Side-chain edits in a minibinder against a Ruminococcus DUF4367 protein

The target was a DUF4367 domain-containing protein from Ruminococcus, possibly a single domain of it, with this sequence: MRIAIDGFKQVDYDKMENSIIITYFKDDDYIFFEQYTKDAYLSNYDNEQSTFESYTDENGREYLVHNTDHDHTFIWDNGKYIFEICSNLDKSSVLKLCKSTKTN

The starting design was a minibinder of 76 residues: EPEEKFDVDLSGHPGVPASIRARAKIAGGRIVAELLDENDEIEAYVTLARQYNVEELSEEEIARLVAAYIRRFLAQ

This is the structural model for those sequences.
Amino acid sequence: MRIAIDGFKQVDYDKMENSIIITYFKDDDYIFFEQYTKDAYLSNYDNEQSTFESYTDENGREYLVHNTDHDHTFIWDNGKYIFEICSNLDKSSVLKLCKSTKTN
Amino acid sequence: EPEEKFDVDLSGHPGVPASIRARAKIAGGRIVAELLDENDEIEAYVTLARQYNVEELSEEEIARLVAAYIRRFLAQ
Repeated sequence: MRIAIDGFKQVDYDKMENSIIITYFKDDDYIFFEQYTKDAYLSNYDNEQSTFESYTDENGREYLVHNTDHDHTFIWDNGKYIFEICSNLDKSSVLKLCKSTKTN
Repeated sequence: EPEEKFDVDLSGHPGVPASIRARAKIAGGRIVAELLDENDEIEAYVTLARQYNVEELSEEEIARLVAAYIRRFLAQ
């Protein structure tokens, strides 16, 4: 999935057997997109999810959400893969990115 | 304001070519390394996976992580 946000450029793409990490920058603004198999995610990130809040959007998609003073992180799954977007854009813009992301 | 970038000392790390120079910054809980050419211009960005407690890592620990990632990247 390509992120088409004005002025952002893809600066890194790292595909491994069980994960994809894509990095976008616009000056000091960043978007990190990550996709994992469930086994890879649980092996590497299981302990962090305990601090995230649950959110369900108007279409019924459920997210785990973490907000700091600097950025917003949304995590969701489609039953096969786990996806994460982290960005210092405003929260509503980050959520729009999540909604526009094809998770087939 | 510009994010603070810091040099990454890759000297003495096996498997990392001496010609590779790097500096790094922290963004979104991740180490983002900039690989530099001979003119200190960015040739590539390398984003490491999110690190728990990234702000508590020492310069030596960050260098070890960046070196390990470079070795894996070069082995591809």

The site lay mostly on a target beta sheet, where V11, F25, Y30 and F32 formed a largely hydrophobic patch. The acidic target residues D12 and D14 sat on one strand, while E34 and E84 formed a second acidic group with the helical E48. The binder faced this surface with three strands, a loop and a helix. All the complexes described here were modeled, and the binding outcomes were predicted from them rather than measured. Each mutant was made from the current lead, initially the starting design, and compared with it.

The first mutant combined G to H at position 28 with T to N at position 47. Binder G28, in a loop, grazed target Y30, F32, D71 and C86. Binder T47, on the third strand, made a backbone hydrogen bond to target D12, hydrogen-bonded to T23 and packed against F32. The mutant was predicted to bind far worse, and no reliable complex emerged. Histidine may have crowded the loop, or asparagine may have disturbed the strand's contacts, but the two effects could not be separated.

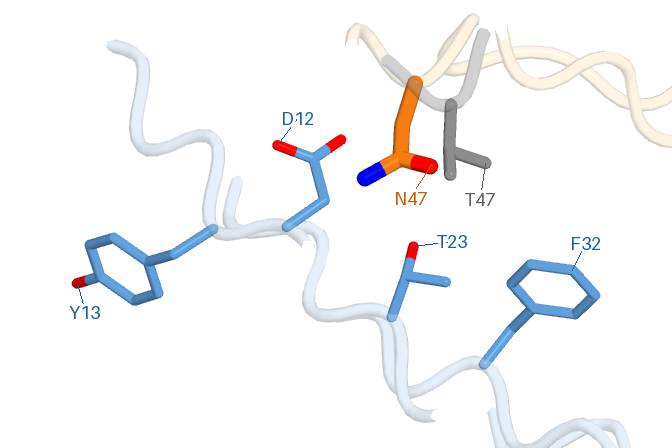
T to N at binder position 47 near target D12, Y13, T23 and F32, with the old side chain gray, the new one orange and target residues blue. In every panel, a dashed line is a polar contact in that particular model; the text follows the consensus of the predictions, so the two can differ.

Next came F to L at position 6 and R to H at position 30. Binder F6 was a loop residue with no persistent target contact, whereas R30, on the second strand, lay against target F32 and formed salt bridges with E34 and E84. By the model, this mutant was about as likely to bind as the start, and it was not kept. The histidine packed against target F32 and C86 and hydrogen-bonded to E34, while binder R50 and Y52 gained hydrogen bonds to target T73 and E48, respectively. These contacts may have offset the lost salt bridges.

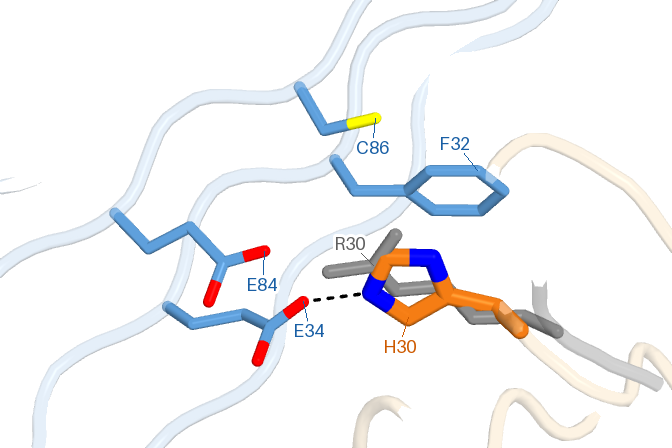
R to H at binder position 30, with target F32, E34, E84 and C86.

On the binder's first strand, K to F at position 25 replaced a lysine that rested against the target's own F25. Predicted binding was better, and this mutant became the current lead. The new phenylalanine kept the same partner, probably offering it a broader nonpolar surface than the flexible lysine had. Elsewhere, binder P2 came to rest on target D28, and binder Y52 gained a hydrogen bond to target E48.

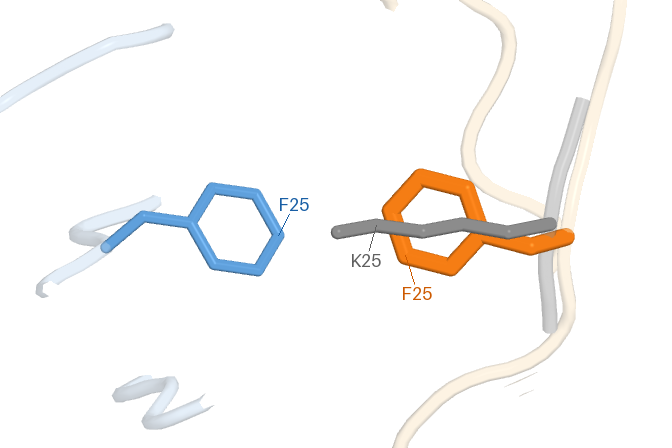
K to F at binder position 25, beside target F25.

Two loop edits followed together, P to L at position 2 and G to A at position 28. The proline had packed against target D28, and the glycine had lightly brushed Y30, F32, D71 and C86. The model made this mutant far less likely to bind and could not place it with confidence. Even a methyl group might have been too much at position 28, although loss of the proline could also have contributed.

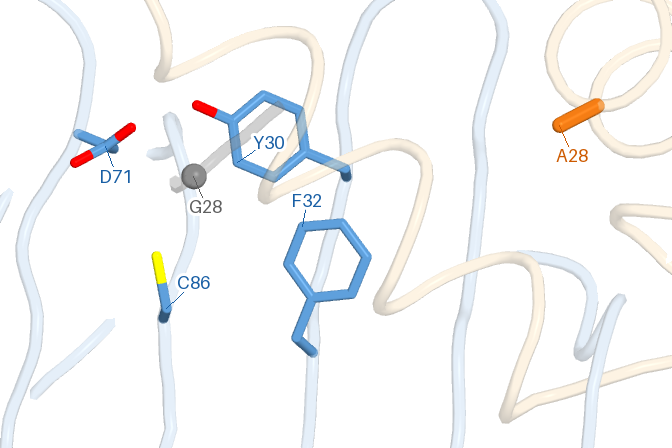
G to A at binder position 28, with target Y30, F32, D71 and C86.

G to D at position 28 then changed that glycine alone, at the same light contact with target Y30, F32, D71 and C86. This mutant was predicted to bind far worse and had no dependable pose, so a change here was sufficient by itself. A carboxylate near target D71 would be unwelcome, but charge could not account for the histidine and alanine mutants. More plausibly, the loop needed the close approach or the backbone angles that glycine allows.

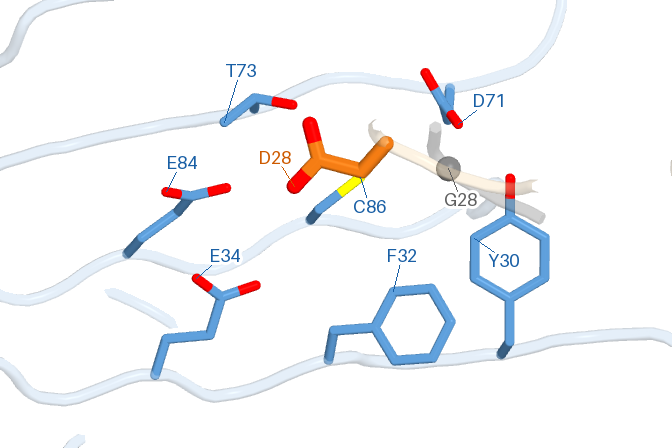
G to D at binder position 28, with surrounding target residues including Y30, F32, D71 and C86.

A to K at position 27 lengthened a first-strand side chain that sat against target Y30 and F32. Predicted binding was essentially unchanged, and the current lead kept its alanine. The lysine retained both partners and also reached target F25, while binder P2 lost its contact with target D28. Its methylene groups presumably supplied the packing that the alanine methyl had provided, with room for the extra length.

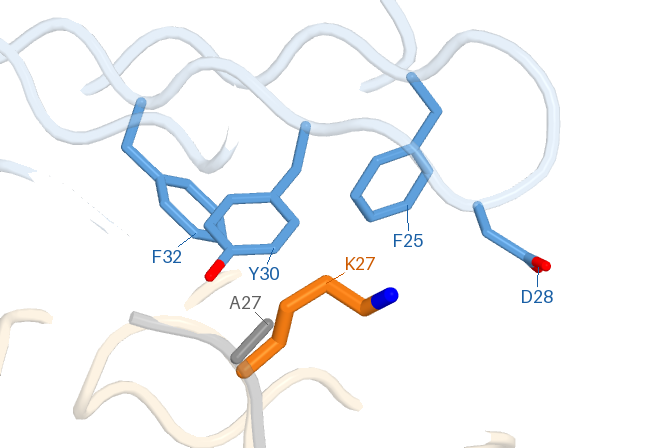
A to K at binder position 27, with target F25, D28, Y30 and F32.

On the third strand, Y to S at position 45 removed a ring that lay across target V11 and F25. The result was less likely to bind, by the model. Serine made only glancing contact with target V11 and D12, and binder V32 lost its packing against target F25. The tyrosine therefore seemed both to cover part of the hydrophobic patch and to support the packing next to it.

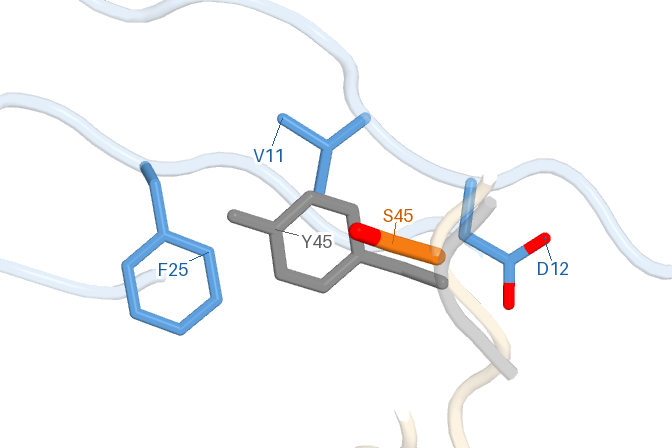
Y to S at binder position 45, with target V11, D12 and F25.

Another mutant paired G to L at position 28 with V to T at position 32. The glycine had skimmed target Y30, F32, D71 and C86, and the second-strand valine had packed against target F25 and F32. Binding was predicted to be far worse, with no convincing arrangement of the two chains. This matched the other mutants lacking G28, though placing a threonine hydroxyl against two aromatic rings may have carried its own cost.

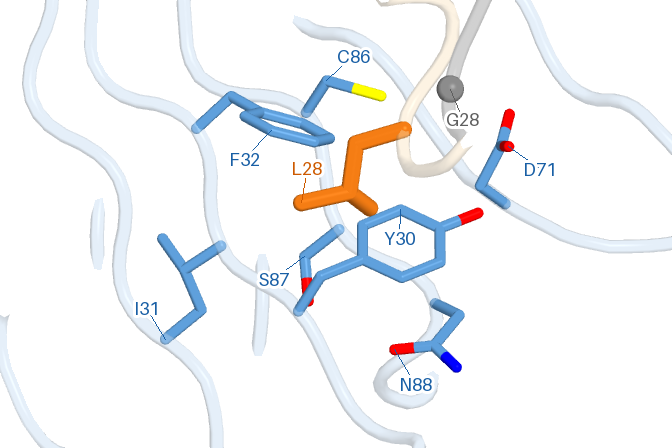
G to L at binder position 28, among target residues including Y30, F32, D71 and C86.

R to F at position 30 exchanged the arginine that covered target F32 and paired with E34 and E84 for a nonpolar ring. By the model, the mutant was far less likely to bind. Phenylalanine packed against target F32, E34 and C86, but the salt bridges were gone, as were the polar links from binder R50 and Y52 to target E48 and the contact of binder P2 with target D28. Covering the E34 carboxylate without giving it a hydrogen bond, as histidine had done, was probably costly.

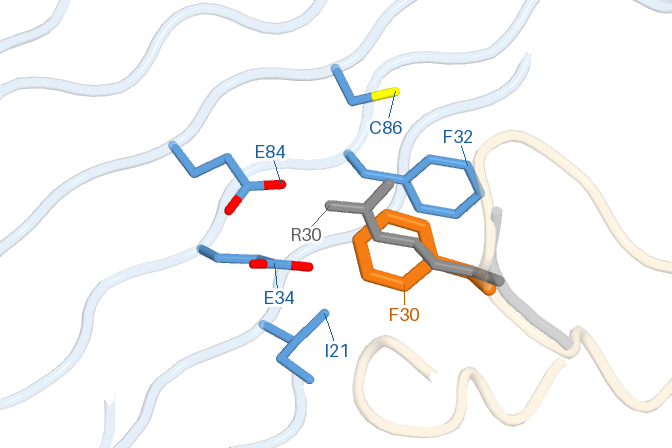
R to F at binder position 30, with target I21, F32, E34, E84 and C86.

R to N at position 30 put a small polar amide in place of the same arginine, facing target F32, E34 and E84. This too was predicted to bind far worse, and the pose was too uncertain to assign contacts. Polarity alone was apparently insufficient. Arginine and histidine could each lie on target F32 while bonding to E34, and asparagine may have been too small to do both.

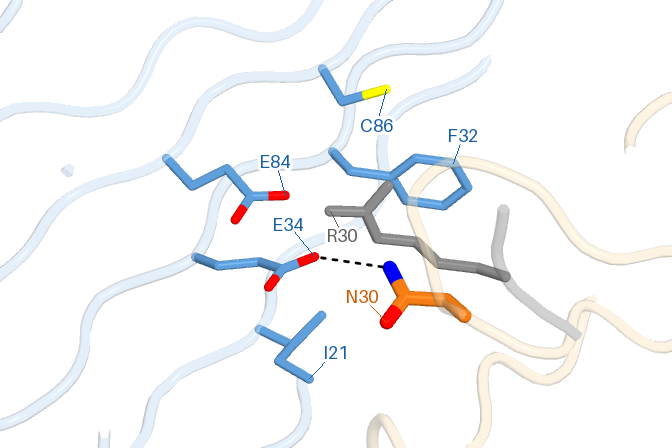
R to N at binder position 30, with target I21, F32, E34, E84 and C86.

Y to V at position 45 was then combined with R to Y at position 50. Binder Y45 had covered target V11 and F25, and R50, in a binder loop, had formed salt bridges with target E48 and E84. The pair was predicted to bind worse. Valine retained target V11, but neither it nor binder V32 packed against target F25. The new tyrosine lay against target Y45 and E48 and hydrogen-bonded to the latter, while binder Y52 lost its own bond to that glutamate. Reduced hydrophobic coverage, lost charge pairing or both could have been responsible.

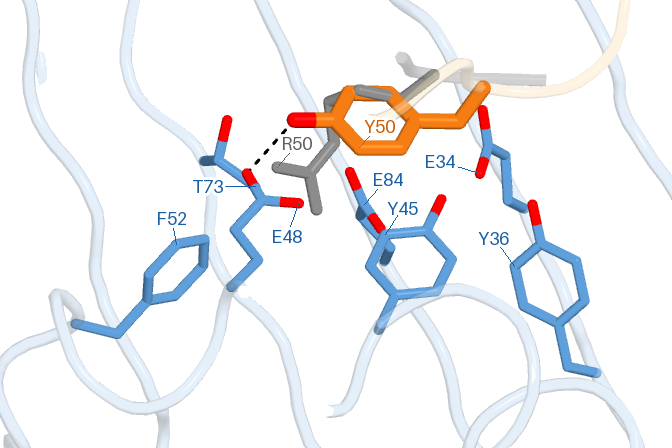
R to Y at binder position 50, with nearby target residues including Y45, E48 and E84.

Y to E at position 52 replaced a loop tyrosine that leaned on target E48 and hydrogen-bonded to it. The modeled likelihood of binding stayed about the same, and the edit was not carried forward. Glutamate scarcely reached target N47 and E48. The tyrosine's contacts apparently contributed little, and the new carboxylate may have had room to avoid the target's negative charge.

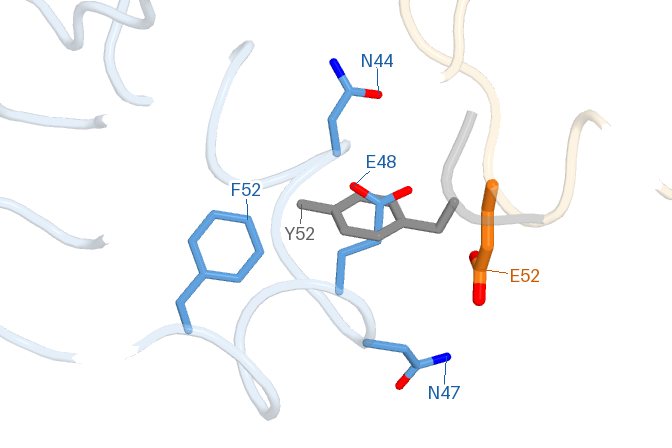
Y to E at binder position 52, with target N44, N47, E48 and F52.

The next mutant carried E to R at position 3 and Y to K at position 69. Binder E3, in a loop, had no lasting target contact, while Y69, on the helix, packed against target D14 and hydrogen-bonded to it. This combination was more likely to bind, by the model, and both edits entered the current lead. The lysine formed a salt bridge with target D14, and the arginine just brushed target Y30. The salt bridge was the more visible change, but both edits made the binder more positive toward an acidic site, and neither was tested alone.

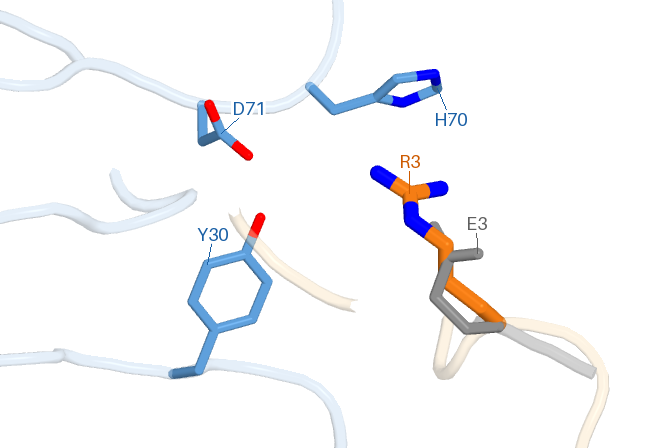
E to R at binder position 3, with target Y30, H70 and D71.

Y to R at position 52 removed a tyrosine that now packed against target N44 and E48 and still hydrogen-bonded to E48. The mutant was predicted to bind about as well as the current lead, which stayed in place. Arginine made only slight contact with target N47 and E48. Despite its complementary charge it formed no salt bridge, which may explain why it brought no advantage.

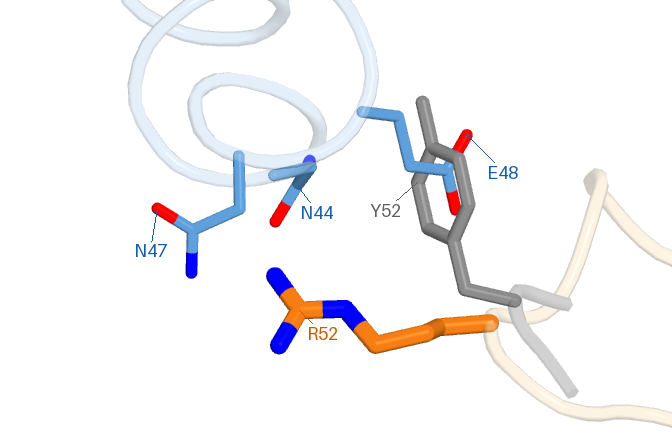
Y to R at binder position 52, with target N44, N47 and E48.

R to H at position 50 shortened the loop residue that bridged target E48 and E84 and, in the current lead, also hydrogen-bonded to target Y41. Here the prediction was for worse binding. Histidine only grazed target E34, Y45 and E48. Being shorter and mostly uncharged, it probably could not engage the two carboxylates as arginine had.

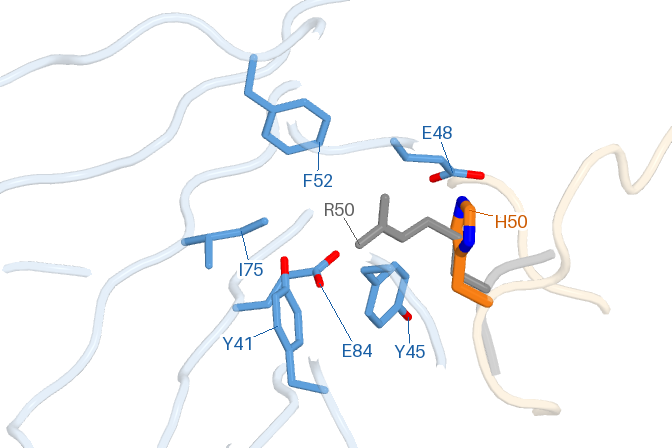
R to H at binder position 50, with target residues including Y41, Y45, E48 and E84.

On the binder helix, F to K at position 73 replaced a phenylalanine that had no consistent contact with the target. The mutant was predicted to bind better and became the current lead. Lysine formed salt bridges with target D12 and D14. The likely gain came from putting a flexible positive side chain within reach of acidic groups that the phenyl ring could not pair with.

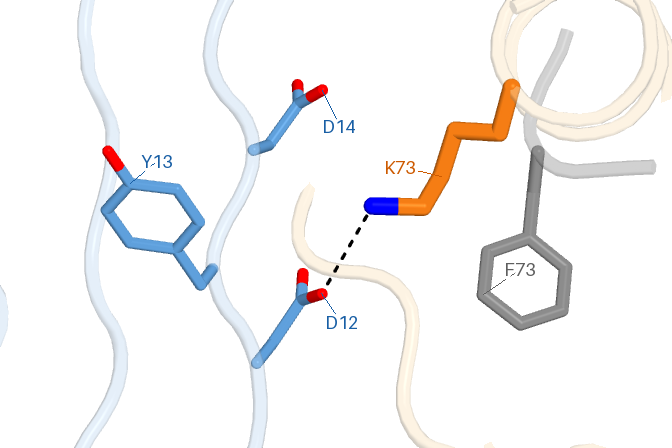
F to K at binder position 73, with target D12, Y13 and D14.

Y to K at position 52 replaced the loop tyrosine, which by then hydrogen-bonded to target N47 and E48. By the model, binding was about equally likely, and the tyrosine was retained. Lysine hardly contacted target E48. Binder K73 gained a hydrogen bond to the backbone of target Y13, while binder R50 lost its bond to target Y41. With glutamate, arginine and lysine all tolerated, position 52 appeared peripheral to the interface.

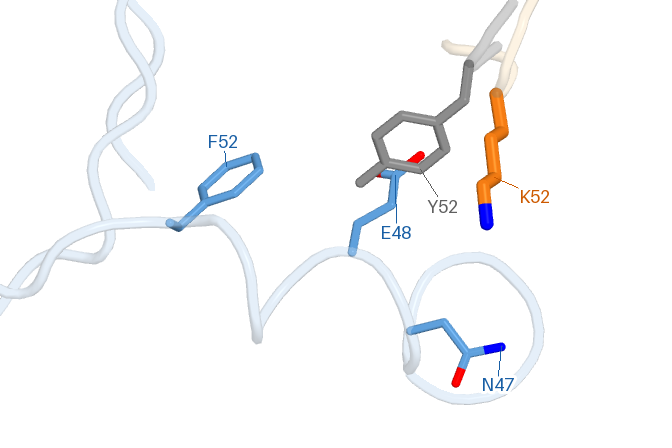
Y to K at binder position 52, with target N47, E48 and F52.

The best design overall carried E to R at position 3, K to F at position 25, Y to K at position 69 and F to K at position 73. It was predicted to bind far better than the start, with a confidently modeled interface in which binder R3 hydrogen-bonded to the backbone of target D28. Its sequence was: EPREKFDVDLSGHPGVPASIRARAFIAGGRIVAELLDENDEIEAYVTLARQYNVEELSEEEIARLVAAKIRRKLAQ

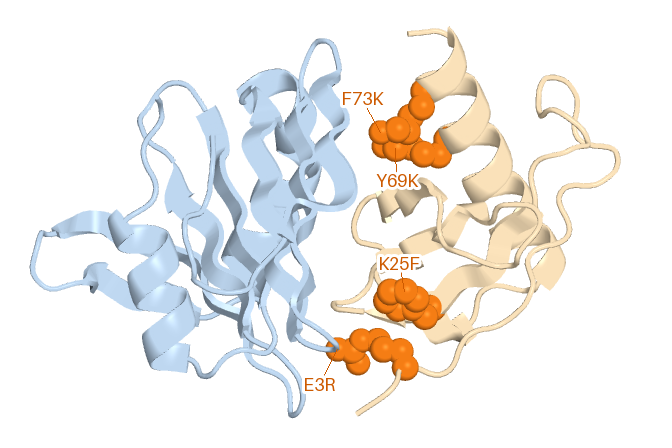
The whole final complex, with the target pale blue, the binder pale orange and the side chains that differ from the start as orange spheres.

The predictions favored a binder with a hydrophobic center and positive charges placed where they could reach the target's carboxylates. In the center, binder F25, A27, V32 and Y45 covered target V11, F25, Y30 and F32, with aromatic rings preferred at binder positions 25 and 45 and either alanine or lysine accepted at 27. Binder T47 tied the third strand to target D12 and T23, although neither it nor V32 was edited alone. Among the charged positions, the predictions favored arginine at binder position 50 for target E48 and E84, and lysine at 73 for target D12 and D14, with binder K69 and R3 supported only as a pair. Binder position 30 appeared to need both packing against target F32 and a polar bond to E34, which arginine or histidine supplied, whereas position 52 tolerated either charge. The edits to avoid, by these predictions, were replacing binder G28, putting phenylalanine or asparagine at position 30, shrinking the side chain at 45 and giving up the arginine at 50.